Tuning an antibody Fv against an Acidobacteriota nucleotide modification associated domain

The binder covers a surface of helices and a long connecting loop on a nucleotide modification associated domain-containing protein from an Acidobacteriota bacterium. Charged side chains sit there alongside exposed methionine and phenylalanine. All structures and binding effects here are computed, and none is measured.

Target: MSVTREKLYSLHNETCKQSLELMKSKNQDYASADDPYRNFRMFGRLGILVRMSDKLARLRTFDERKMLNVSDESIKDTVQDLINYSILYLGYE

Starting Fv: VH: EVQLVQSGAEVKKPGSSVKVSCKASGGTADYYVISWVRQAPGQGLEWMGGYLNNHDVANYAQKFQGRVTITADESTSTAYMELSSLRSEDTAVYYCARRDLYFILDSDDSGKDTEYWGQGTLVTVSS VL: DIQMTQSPSSLSASVGDRVTITCRASQSISSYLNWYQQKPGKAPKLLIYDASSLQSGVPSRFSGSGSGTDFTLTISSLQPEDFATYYCQQTYSGEYTFGQGTKLEIK

Structure prediction before any mutation:
């Protein structure tokens, strides 16, 4: 399947928008916690990398086993988490 | 619902090593940290280090760096703390603690932080 | 290394009193502070996490406040089972250091 340059830009914009909305929704659900870096302080960015590595391994499993009863929604959630962890990595002080 | 059972009390000579075990039963959290905390007689709590399960990642207090090693055997749900080059000042009760973690922005995570403590292990270092 | 200093080192109080224990960090730790209770011969018990969040199963007479460098644990109406030693712990970074403790005794 070919993807035009414009279709890829649209996918990029829509995916980033959805990832941001997911981040906002999750922060609202945990309003009393108010810090997205909670539970990363002991190991810092290495802890974030551990989570990213686990998400990547999950995507690999989806592709290797294609016949599993795994929804497109689960794959999308995994990619969105990986995007948001990448932002956490960049923003970690 | 998670229970942490530590190995029994030990008497050690200066210069030797001790390895304390902490076995977990119950609990199914995917992410947790095992911490080791000690308390000398009549003294306060002292954090020694922490270990992230299944990822062979540990962080140690600088005071113990080079003398402490925290490991785990995930097949037996058992964590270990080994302290080498023992001195009389190392006489203390050694606690393991487990904190089950959740991550706010993770789509799969809807749990809550819970914390469990072992019963403590007295290590006495005397000549 | 972040040093945690508790005040007072000890205090005496009567059942029903309002008790306040403070903890000061040597640098800002945002809200990354826990409070623990420990009774003789027992493991510590987590009371408050992230400065003000009450741990599940802990009575509502316990509360925490503060951010930055100055933190407070409050017991609004002291009960007989509250006589213990209390510790703060920073969880901001690196070594998760404890304060030296505050012993709360019956008057």
């Amino acid at each position: 399947m070919s993807v035009t340059r414009e279709k890829l830009y649209s996918l990029h914009n829509e995916t980033c928008k959805q990832s941001l909305e997911l981040m906002k929704s999750k922060n609202q659900d945990y309003a009393s916690a108010d810090d997205p870096y909670r539970n990363f302080r002991m190991f810092g960015r290495l802890g974030i990398l551990v989570r990213m590595s686990d998400k990547l391994a999950r995507l690999r499993t989806f592709d290797e086993r294609k016949m599993l009863n795994v929804s497109d929604e689960s794959i999308k959630d995994t990619v969105q988490d990986l995007i948001n962890y990448s932002i956490l990595y960049l923003g970690y002080e | 619902e998670v229970q942490l059972v530590q190995s029994g009390a030990e008497v050690k000579k200066p210069g030797s090593s001790v390895k304390v075990s902490c076995k977990a039963s119950g609990g199914t959290a995917d992410y947790y940290v095992i911490s080791w905390v000690r308390q000398a007689p009549g003294q306060g709590l002292e954090w020694m280090g922490g270990y992230l399960n299944n990822h062979d990642v540990a962080n140690y207090a600088q005071k113990f760096q080079g003398r402490v090693t925290i490991t785990a055997d995930e097949s037996t749900s058992t964590a270990y703390m080994e302290l080498s080059s023992l001195r009389s000042e190392d006489t203390a009760v050694y606690y393991c603690a487990r904190r089950d973690l959740y991550f706010i922005l993770d789509s799969d995570d809807s749990g809550k932080d819970t914390e469990y403590w072992g019963q403590g292990t007295l290590v006495t270092v005397s000549s | 290394d972040i040093q945690m200093t508790q005040s007072p080192s000890s205090l005496s109080a009567s059942v029903g009193d309002r008790v306040t224990i403070t903890c000061r960090a040597s640098q800002s730790i945002s809200s990354y502070l826990n409070w623990y209770q420990q009774k003789p011969g027992k493991a510590p018990k987590l009371l408050i996490y992230d400065a003000s969040s009450l741990q599940s199963g802990v009575p509502s007479r316990f509360s925490g406040s503060g951010s930055g460098t100055d933190f407070t644990l409050t017991i609004s109406s002291l009960q007989p089972e509250d006589f213990a030693t209390y510790y703060c712990q920073q969880t901001y970074s690196g070594e998760y250091t404890f304060g030296q403790g505050t012993k709360l005794e019956i008057k």

HC and LC mark the binder's heavy and light chains, each numbered sequentially; the residues they contact are the target's. Each step mutates the incumbent, the best design so far.

Step 1 makes HC Asn59 to Trp, Phe103 to Val and Ser107 to Tyr. Asn59 hydrogen-bonds to the target's Met42 backbone, Phe103 rests against Asn39, Phe40 and Arg51, and Ser107 bonds to Asp81. With these mutations, the target is predicted to find the binder a far looser partner. No reliable pose emerges, so crowding by the new rings and loss of Phe103 packing are only possibilities.

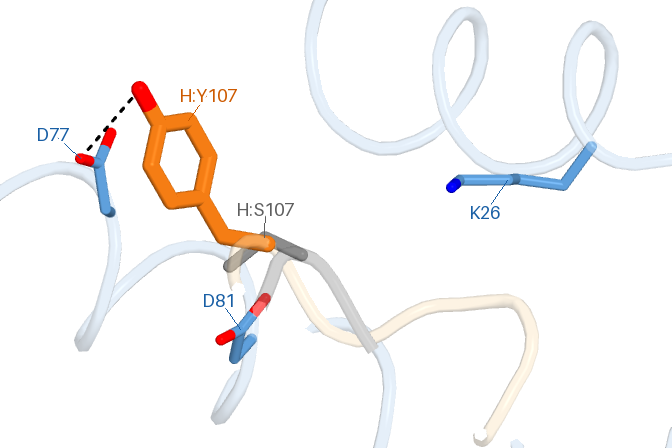
HC Ser107 to Tyr near target Lys26, Asp77 and Asp81, with the old side chain gray, the new one orange and target residues blue. Only one of the repeated predictions is pictured each time, with dashes for its possible hydrogen bonds; the text goes by what most predictions agree on, which may be fewer bonds.

Step 2 makes HC Val33 to Thr, Tyr102 to Val and Leu105 to Val. These touch Met42, Tyr30 and a Met23/Pro36/Leu88 pocket, respectively. The set is predicted to roughly match the incumbent. Thr33 and Val102 keep their partners, while Val105 trades Pro36 for Asn84 and Tyr85. Smaller side chains apparently suffice.

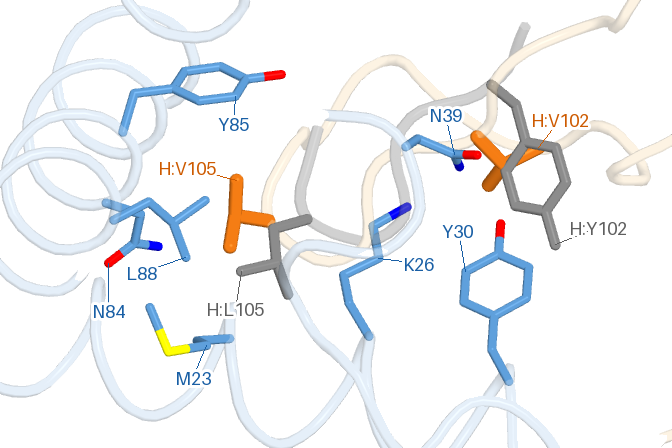
HC Leu105 to Val and Tyr102 to Val, with target Met23, Tyr30, Asn39 and Leu88.

Step 3 makes HC Gly50 to Tyr, HC Leu105 to Phe and LC Tyr32 to Phe. Gly50 grazes Met42 and Phe43, Leu105 occupies its pocket, and Tyr32 hydrogen-bonds to Asp35. Predicted affinity comes out behind. Tyr50 bonds to the Met42 backbone and Phe105 keeps the pocket, but Phe32 lacks the hydroxyl for Asp35. Bonds to Asp54 and Arg41 also disappear, perhaps because added bulk shifts the fit.

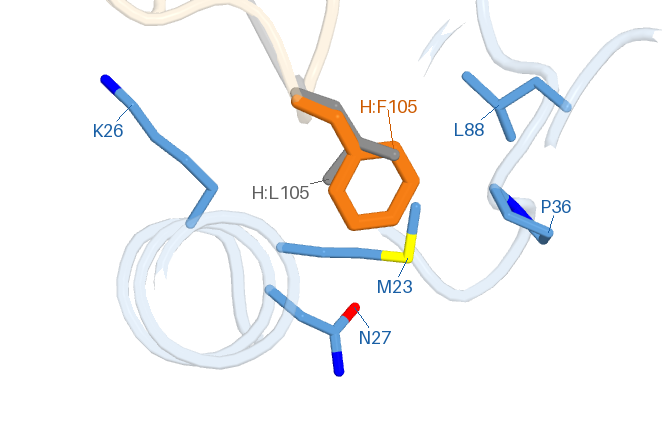
HC Leu105 to Phe, with target Met23, Pro36 and Leu88.

Step 4 makes HC Tyr31 to Met, HC Val57 to Pro and LC Tyr96 to Met. Tyr31 bonds to Arg51 and Asp54, Val57 touches Phe43 and Leu46, and Tyr96 bonds to the Met42 backbone. The target should find this an essentially unchanged partner, by prediction. Met31 and Met96 offer only packing and Pro57 loses contact, but a new salt bridge from HC Asp30 to Arg58 may compensate.

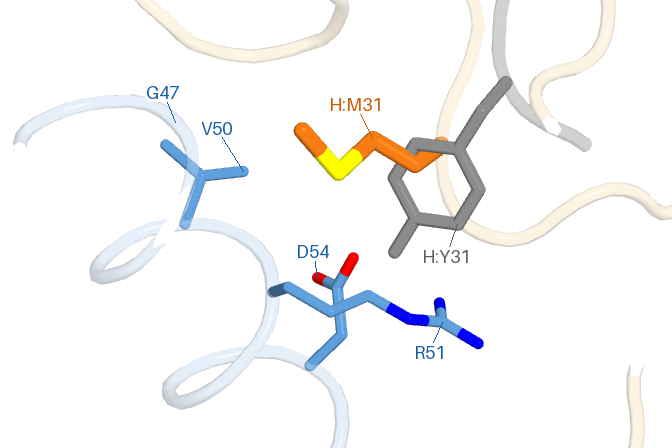
HC Tyr31 to Met, with target Val50, Arg51 and Asp54.

Step 5 makes LC Gly94 to Thr and Tyr96 to Phe, both in CDR-L3. Gly94 skims Arg41, while Tyr96 packs against Met42 and bonds to its backbone. The pair is predicted to outperform the incumbent and is carried forward. Both new residues pack against Met42. Enclosing that greasy side chain plausibly matters more than the lost hydroxyl, though their separate contributions are unknown.

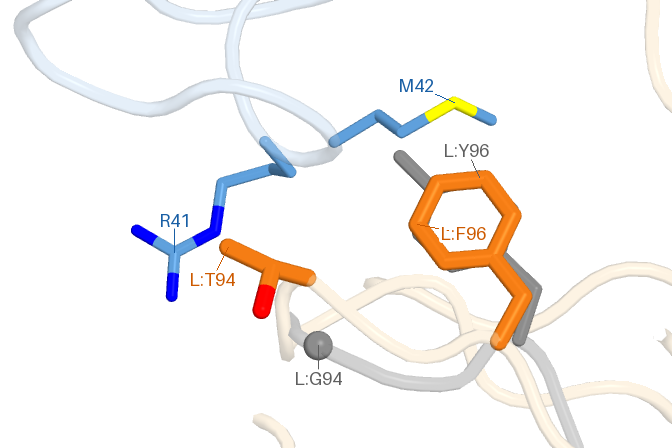
LC Tyr96 to Phe and Gly94 to Thr, with target Arg41 and Met42.

Step 6 makes HC Tyr31 to Asn, Ser107 to Gln and Asp109 to Ser. Tyr31 engages Arg51 and Asp54, Ser107 meets Asp77 and Asp81, and Asp109 brushes Lys26. Computed affinity comes out ahead, making this the incumbent. Asn31 retains a bond to Arg51, and Ser109 has no stable contact. Gln107 reaches Leu22 and adds bonds to Gln80 and the Asp77 backbone. A long neutral amide suits this acidic spot, but the gain belongs to the whole set.

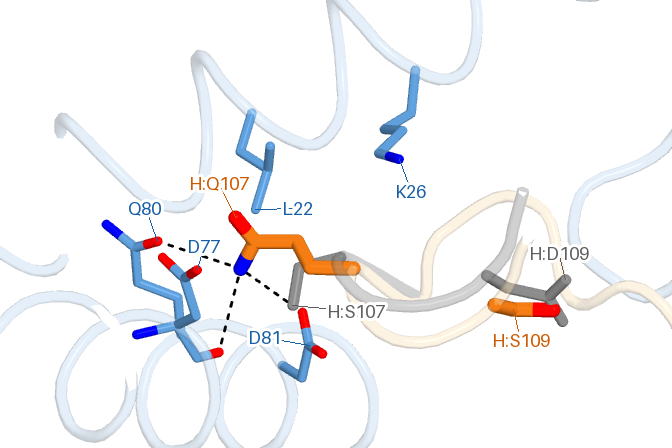
HC Ser107 to Gln and Asp109 to Ser, with target Leu22, Lys26, Asp77, Gln80 and Asp81.

Step 7 makes HC Ala58 to Pro and Phe103 to Thr. Ala58 lies at the edge of Phe43, and Phe103 sits against Asn39, Phe40 and Arg51. The target is expected to find this a looser partner. Thr103 gives up that packing, and HC Val57 leaves Phe43 and Leu46. Losing the ring is a likely cost, though proline may also disturb CDR-H2.

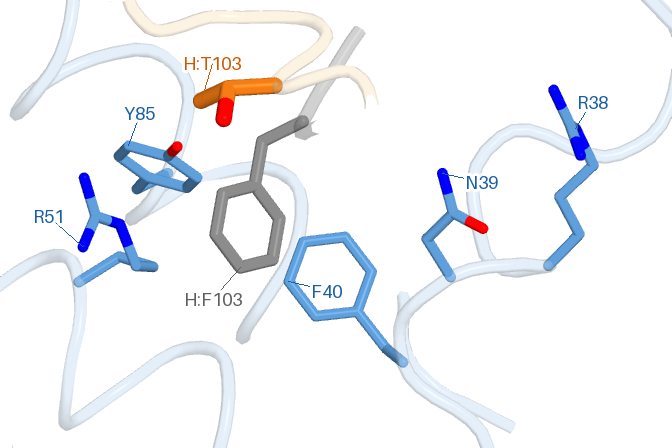
HC Phe103 to Thr, with target Asn39, Phe40 and Arg51.

Step 8 makes HC Gly50 to Ser, LC Ser53 to Ala and LC Tyr92 to His. Gly50 borders Met42 and Phe43, Ser53 has no steady partner, and Tyr92 holds Arg41 through packing and a backbone hydrogen bond. The set is predicted to underperform badly. Ser50 touches Met42, Ala53 stays clear, and His92 nearly loses Arg41, which now bonds to LC Tyr32. These shifts hardly explain so large a drop.

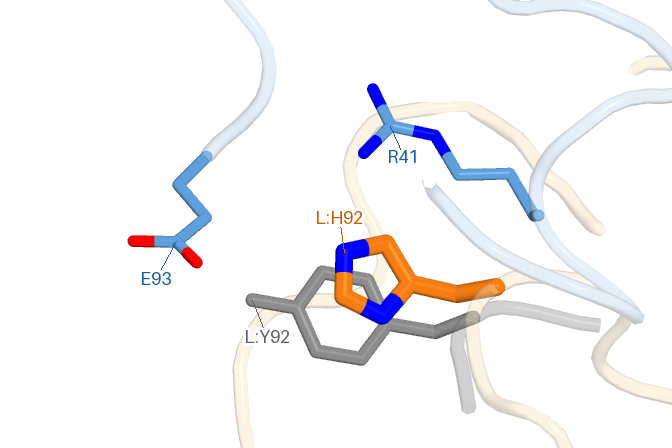
LC Tyr92 to His, with target Arg41 and Glu93.

Step 9 makes HC Ile104 to Leu and Gln107 to Ser. Ile104 rests on Tyr30, and Gln107 spans Leu22, Asp77, Gln80 and Asp81. Modelled affinity comes out about even. Leu104 adds Pro36, Ser107 keeps Asp77 and Asp81, and LC Asp50 loses its salt bridge to Arg38. Glutamine's extra contacts seem dispensable, unless leucine offsets their loss.

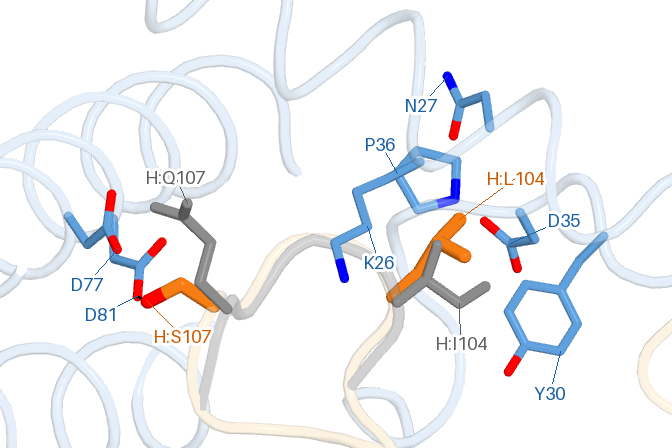
HC Gln107 to Ser and Ile104 to Leu, with target Tyr30, Pro36, Asp77 and Asp81.

Step 10 makes HC Asn59 to Ile, HC Tyr102 to Ala and LC Asp50 to Ser. Their side chains bond to the Met42 backbone, Tyr30 and Arg38, respectively. The target is predicted to notice little difference. Those bonds all go, but Ile59 still packs against Phe43 and Ala102 keeps a backbone bond to Asn39. At 102, the main chain probably matters most.

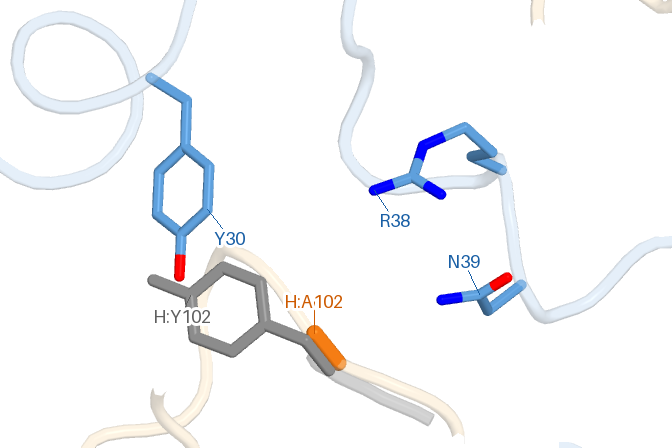
HC Tyr102 to Ala, with target Tyr30, Arg38 and Asn39.

Step 11 makes HC Val33 to Phe, Gly50 to Tyr and Leu105 to Phe. Val33 touches Met42, Gly50 borders it, and Leu105 meets Met23, Lys26, Pro36 and Leu88. The set's predicted standing is far below the incumbent's. Phe33 and Tyr50 reach Phe43 and Phe105 adds Asn27, yet HC Trp47 and Asn59 lose Met42, and Val57 loses Phe43. The rings probably displace contacts that already fit.

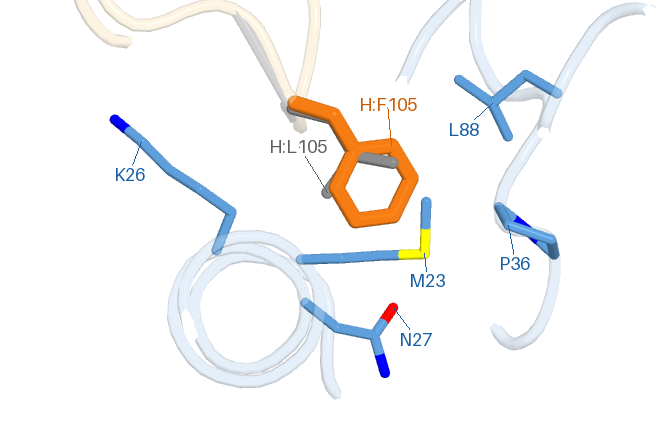
HC Leu105 to Phe, with target Met23, Lys26, Asn27, Pro36 and Leu88.

Step 12 makes HC Tyr102 to Pro and Ile104 to Gly. Both contact Tyr30, and the Tyr102 backbone bonds to Asn39. Predicted affinity falls far behind. Neither replacement holds Tyr30, and both HC 102 and Asp113 lose their bonds to Asn39. Proline has no backbone NH, and glycine trades packing for flexibility, so either could unsettle CDR-H3.

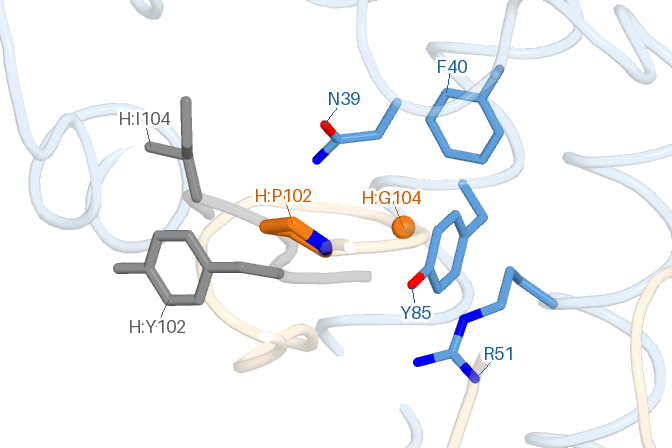
HC Ile104 to Gly and Tyr102 to Pro, the old binder overlaid on the new pose, with target Asn39, Phe40, Arg51 and Tyr85.

Step 13 makes HC Asp106 to Asn, LC Asp50 to Glu and LC Thr94 to Leu. Asp106 forms salt bridges with Arg51 and Lys55 and bonds to Tyr85, Asp50 pairs with Arg38, and Thr94 touches Met42. The target is expected to find this a much looser partner. The complex cannot be placed with confidence. Removing the charge facing Arg51 and Lys55 is the leading suspect, though the longer LC side chains could contribute.

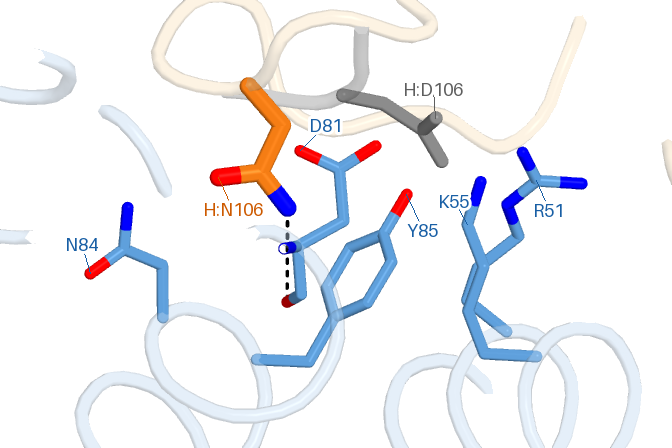
HC Asp106 to Asn, with target Arg51, Lys55, Asp81 and Tyr85.

Step 14 makes HC Gly50 to Pro, HC Leu105 to Thr and LC Tyr32 to His. Gly50 skirts Met42 and Phe43, Leu105 fills the Met23 pocket, and Tyr32 contacts Asp35 and Arg41. The set is predicted to underperform. Pro50 packs against Met42 and Phe43, Thr105 loses Lys26 and Pro36, and His32 keeps its partners. Meanwhile HC Trp47 leaves Met42 and LC Tyr92 leaves Arg41. Filling position 50 may again disturb the fit, and threonine may be too polar for the pocket.

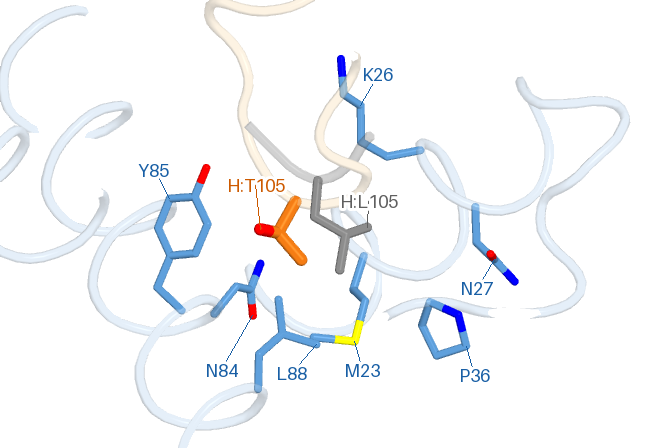
HC Leu105 to Thr, with target Met23, Pro36, Asn84 and Leu88.

Step 15 makes HC Ala58 to Arg, HC Asp113 to Ser and LC Tyr92 to Ser. Ala58 grazes Phe43, Asp113 engages Arg38 and Asn39, and Tyr92 holds Arg41. Computed affinity comes out roughly level. Arg58 stays peripheral, Ser113 loses the salt bridge but bonds to Asn39, and Ser92 keeps the backbone bond to Arg41. Neither the charge at 113 nor the ring at 92 appears essential.

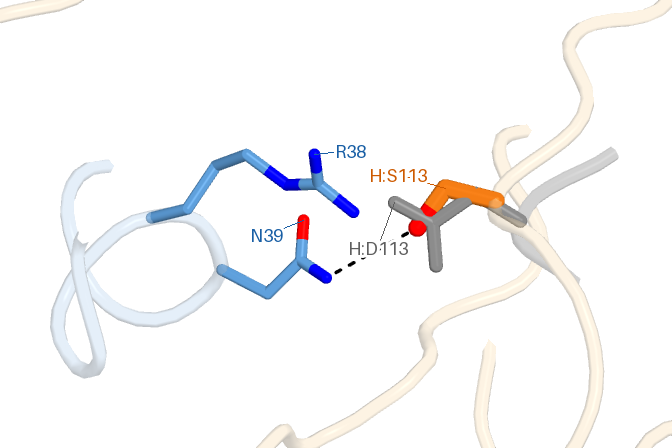
HC Asp113 to Ser, with target Arg38 and Asn39.

Step 16 makes HC Ile104 to Pro and Gln107 to Ser. Ile104 leans on Tyr30, while Gln107 bonds to Asp77, Gln80 and Asp81. The target is predicted to find this an equivalent partner. Pro104 still packs against Tyr30 and Ser107 still bonds to Asp81, which may be all these positions need.

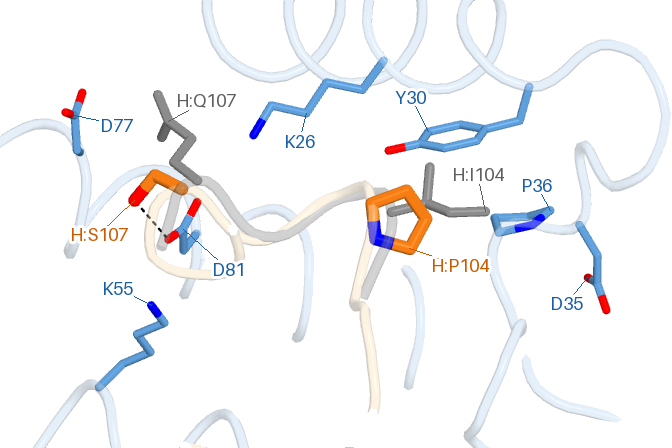
HC Gln107 to Ser and Ile104 to Pro, with target Tyr30, Asp77 and Asp81.

Step 17 makes HC Leu101 to Gln, HC Tyr102 to Val and LC Ile29 to Val. Leu101 touches Asn39, Tyr102 engages Tyr30 and Asn39, and Ile29 has no steady target contact. The set is predicted to outperform the incumbent and replaces it. Gln101 adds a hydrogen bond to the Asn39 backbone, Val102 keeps both partners, and Val29 stays off the interface. HC Arg99 also no longer sits near the like-charged Arg38. The new bond and reduced repulsion could both help, but no mutation is isolated.

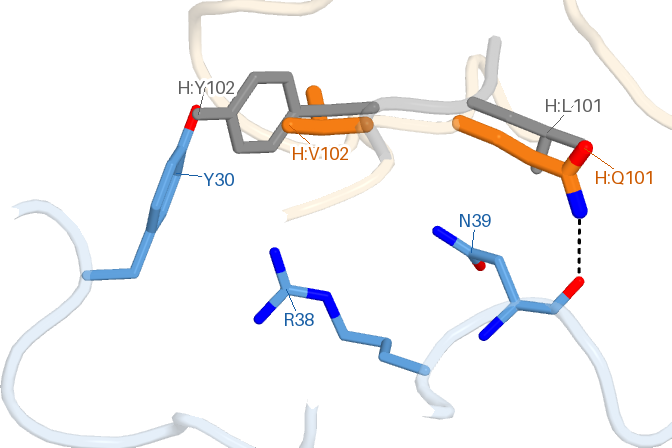
HC Tyr102 to Val and Leu101 to Gln, with target Tyr30, Arg38 and Asn39.

The best design combines steps 5, 6 and 17. Its predicted binding is far better than the starting Fv's, with moderate confidence in the interface.

Final Fv: VH: EVQLVQSGAEVKKPGSSVKVSCKASGGTADNYVISWVRQAPGQGLEWMGGYLNNHDVANYAQKFQGRVTITADESTSTAYMELSSLRSEDTAVYYCARRDQVFILDQDSSGKDTEYWGQGTLVTVSS VL: DIQMTQSPSSLSASVGDRVTITCRASQSVSSYLNWYQQKPGKAPKLLIYDASSLQSGVPSRFSGSGSGTDFTLTISSLQPEDFATYYCQQTYSTEFTFGQGTKLEIK

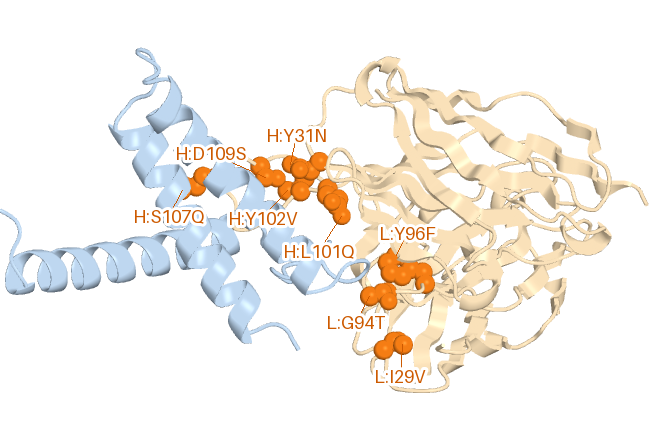
The final complex, target pale blue and binder pale orange, with side chains that differ from the start as orange spheres.

For this target, the predictions favor a CDR-H3 with Asp106 facing Arg51 and Lys55, an aromatic at 103 against Phe40, and aliphatic residues at 104 and 105 for Tyr30 and the Met23/Leu88 pocket. They favor a neutral hydrogen-bonding residue at HC 107 beside Asp81 and an intact backbone bond from HC 102 to Asn39, with glutamine at 101 in the best design. HC Asp108 pairs with Lys55 and Arg58 but is untested.

The target's Met42 and Phe43 appear to want snug packing from HC Val33, Trp47 and Leu52 and LC Thr94 and Phe96. Since mutations always come in sets, the cautions are inferences: avoid replacing HC Gly50, crowding that patch with extra rings, shrinking HC Phe103, neutralizing HC Asp106, or combining proline at HC 102 with glycine at 104.